# Nanobody mutations against a Streptomycetaceae PASTA domain-containing protein

Target sequence: MKAPVTTAGGVPYVVGLDLQKARDAVWMSGYHFIKPHDALGRGRTQLMLSNWQVCDQNPGPGKIDKETTVKLGVVRKDEDCPSVPLPTEKPTAPDGVMPYLIGRSVNVVREALRDDVHVDADDLKSGRPIIVENHWKVCTQDPPAGAPLPDDKIRVGAVKFEEQCPAGKAG

Starting nanobody (VHH), numbered sequentially like the target: QVQLQESGGGLVQAGGSLRLSCVASGRGANLNPAVWFRQAPGKERKFVAAIMDDSTQYAESVKGRFTISRDNAKNTVHLQMNSLKPEDTAVYYCHSNNFINFRNYWGKGTQVTVSS

Modelled complex:
């Protein structure tokens, strides 16, 4: 079995490769610190690398310090890369203020808040149960962003990512 | 939880040999890829050797003297160090980030001391 093609001396160009091939190319170039992330900000884990494709890389190609972490933004192969960078950093609720959650997946909403704040999530389209939270996009939030964060509960209304938020609702 | 453990360090005369081992344990642990680093007192950590599948990489200072290899059946990576020099004196660390969630895992290190 032949080794993956090595690139001379620098971070290779890996956008468009599946994640396994991208990881191998980066590693073979001498960059041993590699971190993929979900480019749609949905917090999904990349368990089977070959099912994911690279949308962006940081740093770009070139001779960079070998201790640098190469970050790879990825989506599933059946998804389109975002044409405009989406927020991929998890929201936080510093100072007890409701963060802006519209467009984020339901699992990311739960991760943004203290464990003692209950997230009551409802399907805005037809009342389907929300089981796999990273498939669901927040269209509405209560309280709104900027309001005081409740001690006990917030509510979000969601649809599947492939669906449009209902008319008159953000999304 | 993935854990890495190095062994095989010690005191050796210049020109001698040592064989280091790194064993991975825990759910999903394997050593493909694996990297050896070393850190001499008062100096920055330096790359030594790396292996992934059949491909290997070596720092220039160790090429021809050190050989990295992997035993998949034992989930172990070895570093065979021949023609040792006092400049090879360092703590040697094993590293991988091919485990769940791409976290960086490090062993605690093993001391190699080469006397002149």
């Amino acid at each position: 079995m032949k080794a993956p093609v090595t690139t001379a001396g620098g971070v290779p160009y890996v956008v468009g490769l599946d994640l396994q091939k991208a990881r191998d190319a980066v590693w073979m170039s001498g960059y041993h610190f590699i971190k993929p992330h979900d480019a749609l900000g949905r917090g999904r884990t990349q368990l089977m690398l070959s099912n994911w494709q690279v949308c962006d890389q940081n740093p770009g190609p070139g001779k960079i310090d070998k201790e640098t972490t190469v970050k790879l933004g990825v989506v599933r192969k059946d998804e389109d890369c975002p044409s405009v960078p989406l927020p991929t950093e998890k929201p936080t609720a510093p100072d007890g203020v409701m963060p802006y959650l519209i467009g984020r997946s339901v699992n990311v909403v739960r991760e943004a808040l203290r464990d003692d704040v209950h997230v009551d999530a409802d399907d805005l389209k037809s009342g389907r149960p929300i089981i796999v939270e990273n498939h669901w996009k927040v269209c509405t939030q209560d309280p709104p962003a900027g309001a005081p964060l409740p001690d006990d509960k917030i509510r979000v209304g969601a649809v599947k990512f492939e669906e449009q938020c209902p008319a008159g609702k953000a999304g | 939880q993935v854990q890495l453990q190095e062994s095989g360090g010690g005191l050796v005369q210049a020109g001698g040999s040592l064989r280091l081992s790194c064993v991975a344990s825990g759910r999903g642990a394997n050593l493909n890829p694996a990297v050896w680093f070393r850190q001499a007192p008062g100096k920055e950590r330096k790359f030594v050797a790396a292996i992934m599948d059949d491909s290997t990489q070596y720092a220039e200072s160790v090429k021809g003297r050190f050989t990295i290899s992997r035993d998949n059946a034992k989930n172990t990576v070895h570093l065979q160090m021949n023609s040792l020099k006092p400049e090879d004196t360092a703590v040697y660390y094993c590293h991988s980030n091919n485990f769940i969630n791409f976290r960086n895992y490090w062993g605690k290190g093993t001391q190699v001391t080469v006397s002149s």

All structures and binding changes described here are computational predictions rather than experimental observations.

## P33->V

Here P33->V lowers predicted binding. Proline and valine at this CDR1 position both rest against W27 in a target helix, so the contacts do not explain the loss. Proline's rigidity may help shape the loop.

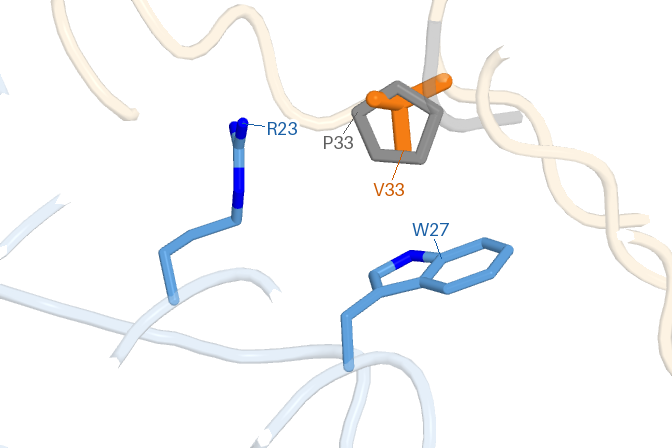
P33->V beside target R23 and W27, with the old side chain gray, the new one orange and target residues blue. Dashes in these pictures mark polar contacts in a single prediction; a bond that most other predictions lack is treated as absent in the text.

## Q57->L + N98->Y + N104->L

Compared with the parent sequence, Q57->L + N98->Y + N104->L shows a large loss of predicted affinity, and no reliable complex emerges. In the parent, CDR2 residue Q57 hydrogen-bonds to target H32 and the W27 backbone, which leucine's side chain cannot do. In CDR3, N104 touches target F33 and N98 has no stable partner. Individual effects are unresolved.

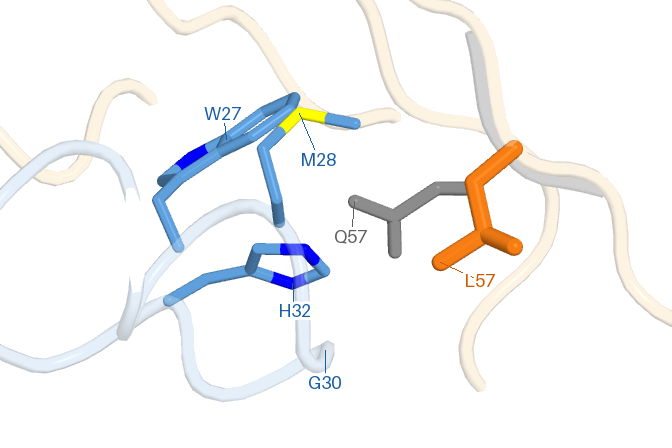
Q57->L, overlaid on the parent's pose, near target W27, M28 and H32.

## I51->V + S55->D + N97->Y + F102->T

I51->V + S55->D + N97->Y + F102->T greatly weakens predicted affinity, leaving the binding mode uncertain. The parent's I51 and S55 only graze the target, but N97 hydrogen-bonds to the target's I34 backbone and F102 covers its P36 and L49. Bulky tyrosine may disrupt that bond, and threonine offers less hydrophobic surface.

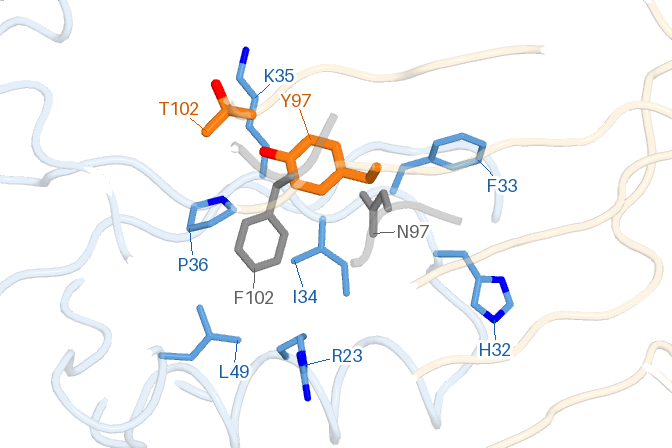
N97->Y and F102->T near target I34, P36 and L49.

## A50->M + I51->V + N101->D

A50->M + I51->V + N101->D is predicted to weaken the interaction sharply, with no dependable pose. Binder A50 lies against target W27, where methionine may be too large. The other two positions make little or no target contact, although they could also contribute.

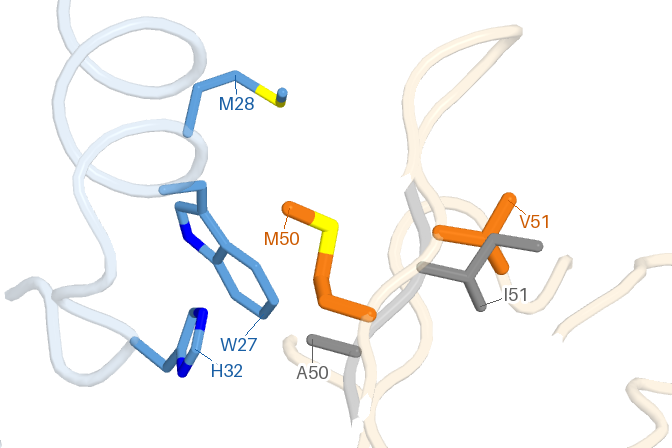
A50->M and I51->V near target W27, M28 and H32.

## V35->N + S55->I + Q57->L + H95->V

V35->N + S55->I + Q57->L + H95->V leaves predicted affinity about the same, and the parent sequence is kept. The pose shifts. Binder L57 still contacts target W27 and M28 but lacks glutamine's hydrogen bonds. Meanwhile, binder N35 and N97 gain hydrogen bonds to target H32 and its backbone, respectively, and I55 settles against target W27 and M28. Binder V95 keeps histidine's contact with target F33. Gains and losses may cancel.

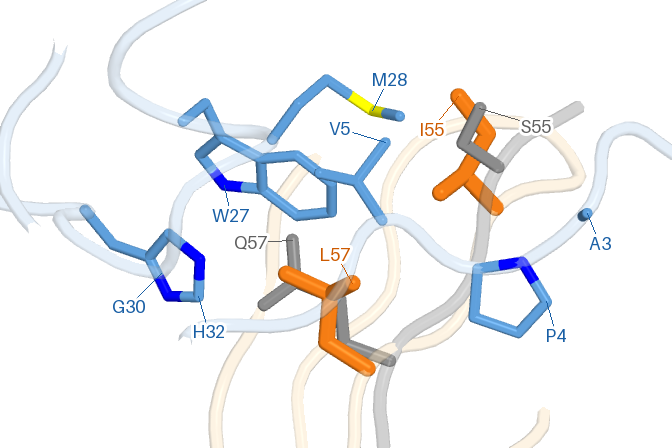
Q57->L and S55->I near target W27, M28 and H32.

## Q57->L

On its own, Q57->L lowers predicted binding. Leucine retains contact with target M28 but loses W27 and both hydrogen bonds. This suggests that glutamine's amide matters here, and that the accompanying mutations compensate for its absence in the preceding design.

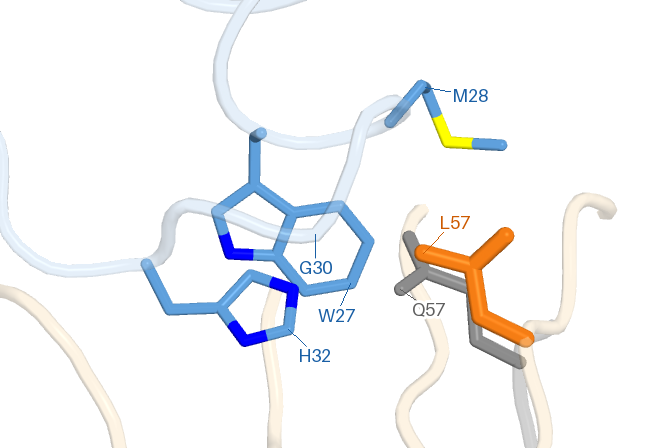
Q57->L beside target W27, M28, G30 and H32.

## N97->Q

Compared with the parent sequence, N97->Q shows a gain in predicted affinity and is carried forward. Glutamine preserves the hydrogen bond to the backbone of I34, in a target strand, and also packs against that residue, plausibly thanks to its extra methylene. Binder F37 and F99 pick up target E67 and W27, respectively, while binder M52 loses target D24 and N104 loses target F33.

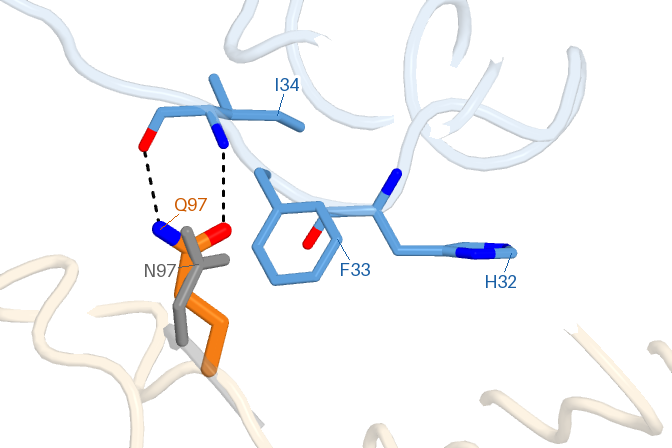
N97->Q beside target H32, F33 and I34.

## S55->V + Y58->V + F102->W

S55->V + Y58->V + F102->W improves predicted affinity and becomes the parent sequence. Binder V55 adds target V5 to its M28 contact, and V58 reaches target P4, whereas tyrosine had no stable partner. Binder T56 forms a backbone hydrogen bond with target V5, and Q57 gains target T7 and a bond to the M28 backbone, although F99 leaves W27. Binder W102 touches the same target residues as phenylalanine (R23, I34, P36 and L49). Broader CDR2 contact may explain the gain, but no mutation is isolated.

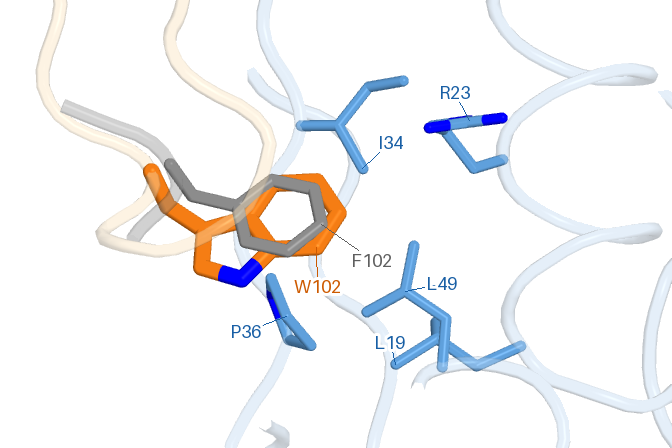
F102->W near target R23, I34, P36 and L49.

## A50->G + I51->L + Q97->F

A50->G + I51->L + Q97->F is expected to weaken the interaction greatly, and no convincing complex forms. Phenylalanine cannot reproduce the side-chain hydrogen bond from binder Q97 to the target's I34 backbone. Glycine removes the methyl group resting on target W27, which binder I51 only brushes. Any of these mutations could contribute.

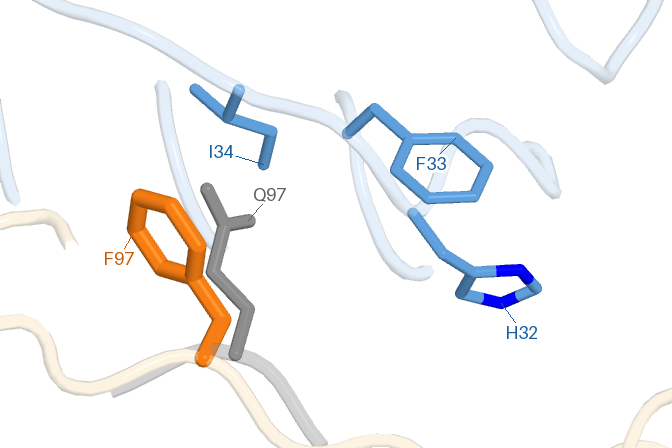
Q97->F beside target H32, F33 and I34.

## A34->H + I51->V + Q57->D + F99->L

A34->H + I51->V + Q57->D + F99->L brings a large predicted affinity loss and an unresolved pose. Aspartate is shorter than the binder's Q57 and cannot ordinarily donate hydrogen bonds to the backbone carbonyls of target W27 and M28. In the parent, A34 and I51 skim target W27 and F99 meets target R23. Their separate roles remain unclear.

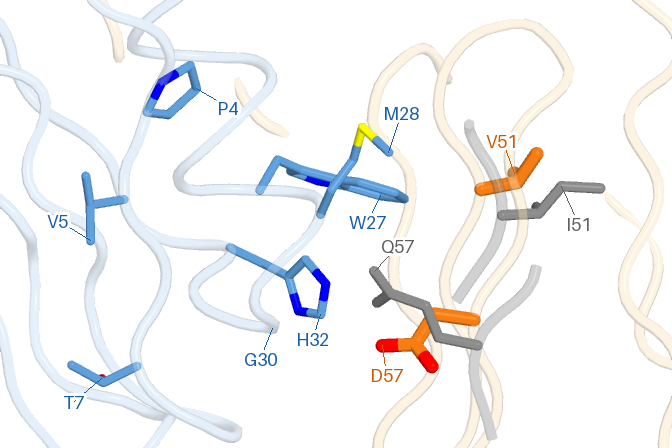
Q57->D and I51->V near target W27, M28 and H32.

## D54->G + F99->Y + I100->V + N104->S

Here D54->G + F99->Y + I100->V + N104->S lowers predicted binding. Binder Y99 keeps phenylalanine's contact with target R23, and V100 remains peripheral. G54 loses a marginal contact with target K2, and the shorter S104 scarcely reaches target F33. Binder V55 and T56 also release target V5, and F37 releases E67. These small losses may add up.

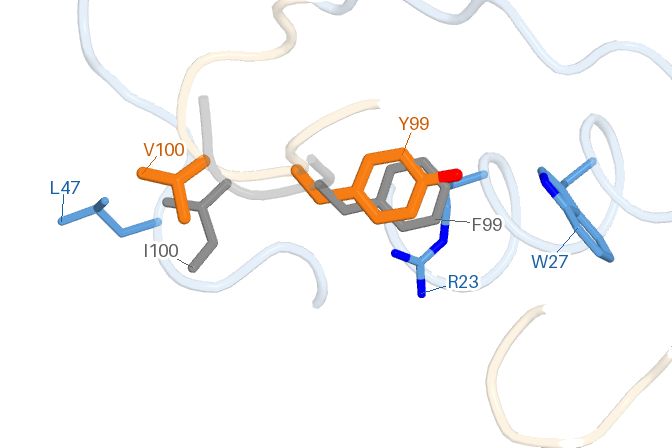
F99->Y and I100->V near target R23, W27 and L47.

## V35->I + I51->G + Q57->H + V58->I

Compared with the parent sequence, V35->I + I51->G + Q57->H + V58->I shows a large loss of predicted affinity. Binder H57 keeps hydrogen bonds to target H32 and the M28 backbone but loses the one to W27. Binder I58 loses target P4, and Q97 no longer packs against target I34, although I35 gains W27. Glycine at binder position 51 remains marginal at the interface but might loosen CDR2.

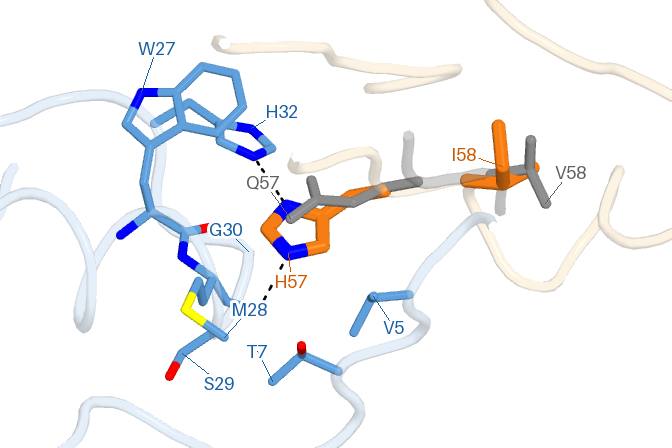
Q57->H and V58->I near target V5, W27, M28 and H32.

## N30->S + V35->G + F99->L + W102->F

N30->S + V35->G + F99->L + W102->F improves predicted affinity and is carried forward. Where phenylalanine touched only target R23, binder L99 contacts both R23 and W27 and hydrogen-bonds to R23 through its own backbone. The restored F102 keeps tryptophan's partners, G35 gives up target H32, and position 30 has no stable contact either way.

Binder F47 gains a backbone hydrogen bond to target E67 as R45 loses its salt bridge there. Binder Q97 gains target F33 as N104 leaves it, and V55 loses target V5. Leucine may fit the helix better, but the gain belongs to the combination.

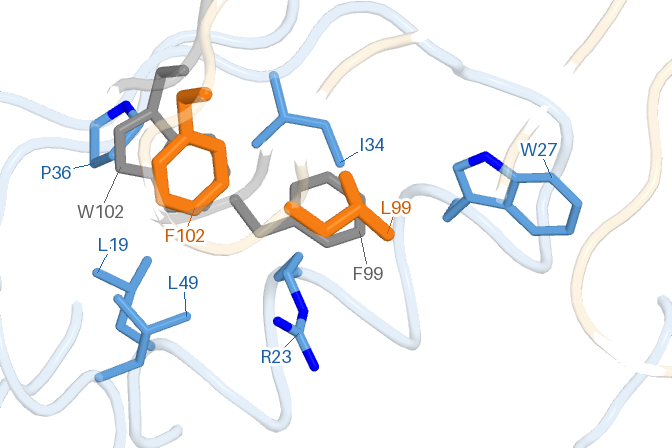
W102->F and F99->L near target R23, W27, I34, P36 and L49.

## P33->F

P33->F is predicted to weaken the interaction severely, with no trustworthy pose. The binder's proline lies against target W27, where a phenyl ring may not fit. Since valine also fares worse, proline's compact shape or backbone constraint probably matters.

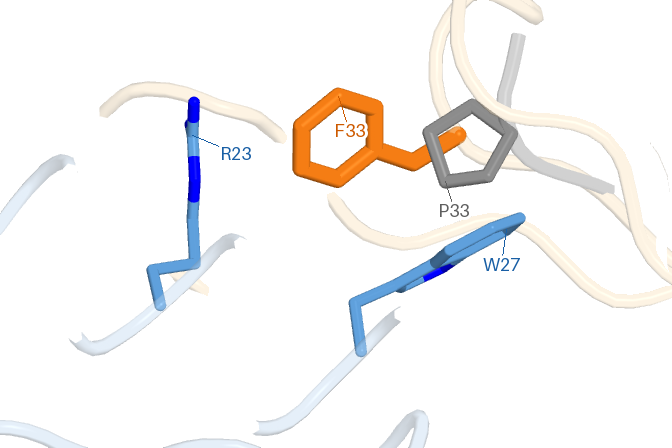
P33->F beside target R23 and W27.

## Q57->I + Q97->D + L99->M

Q57->I + Q97->D + L99->M causes a large predicted affinity loss, and the binder cannot be placed reliably. Isoleucine lacks the amide that bonds to target W27, M28 and H32, while aspartate is a poor donor for the target's I34 backbone. Methionine replaces the leucine lying against target R23 and W27. Losing both glutamines is a plausible cause, though it is not tested separately.

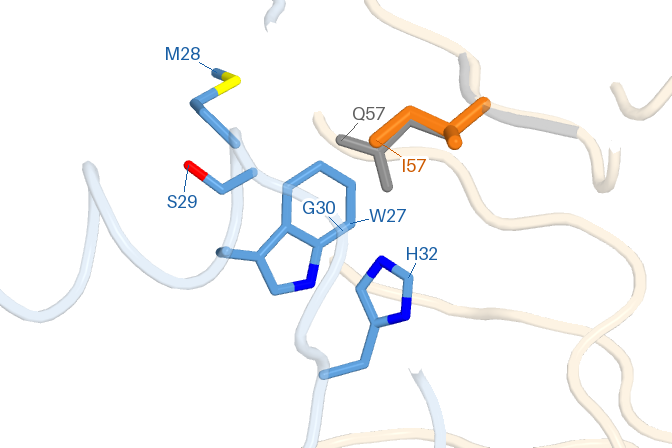
Q57->I, overlaid on the parent's pose, near target W27, M28 and H32.

## Final design and what the target favors

The best design carries N30->S + V35->G + S55->V + Y58->V + N97->Q + F99->L. Its predicted binding is far stronger than that of the starting nanobody, and its interface is modelled with confidence.

Final sequence: QVQLQESGGGLVQAGGSLRLSCVASGRGASLNPAGWFRQAPGKERKFVAAIMDDVTQVAESVKGRFTISRDNAKNTVHLQMNSLKPEDTAVYYCHSQNLINFRNYWGKGTQVTVSS

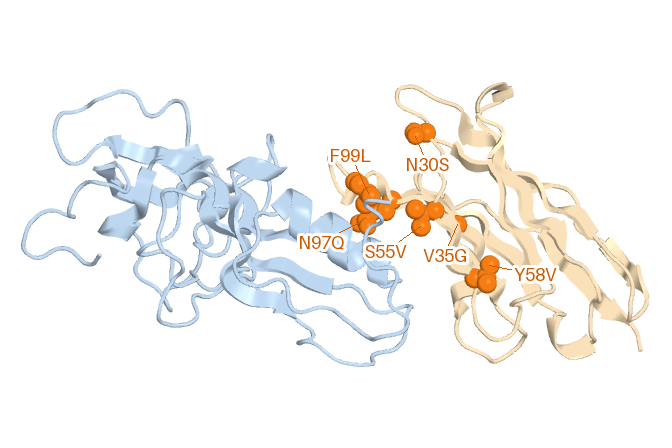
The whole final complex, with the target pale blue, the binder pale orange and side chains that differ from the start as orange spheres.

The predictions favor close, largely nonpolar packing on the target helix bearing R23, W27 and M28. Binder P33, A50 and M52 surround W27, V55 meets M28, and L99 spans R23 and W27. On the neighboring target strand, F33 is covered by binder F37, H95, Q97 and W106. An aromatic residue at binder position 102, phenylalanine or tryptophan, covers target I34, P36 and L49, while binder F47 engages target H32 and E67.

Within this packing, the predictions favor two glutamines as polar anchors: Q57 for target H32 and the W27 and M28 backbone, and Q97 for the I34 backbone. They disfavor replacing binder P33 with valine or phenylalanine, or removing the Q57 amide without compensation. Aromatic or acidic residues at binder position 97, and any change to A50 or I51, also merit caution: they appear only in much poorer designs, although always alongside other mutations.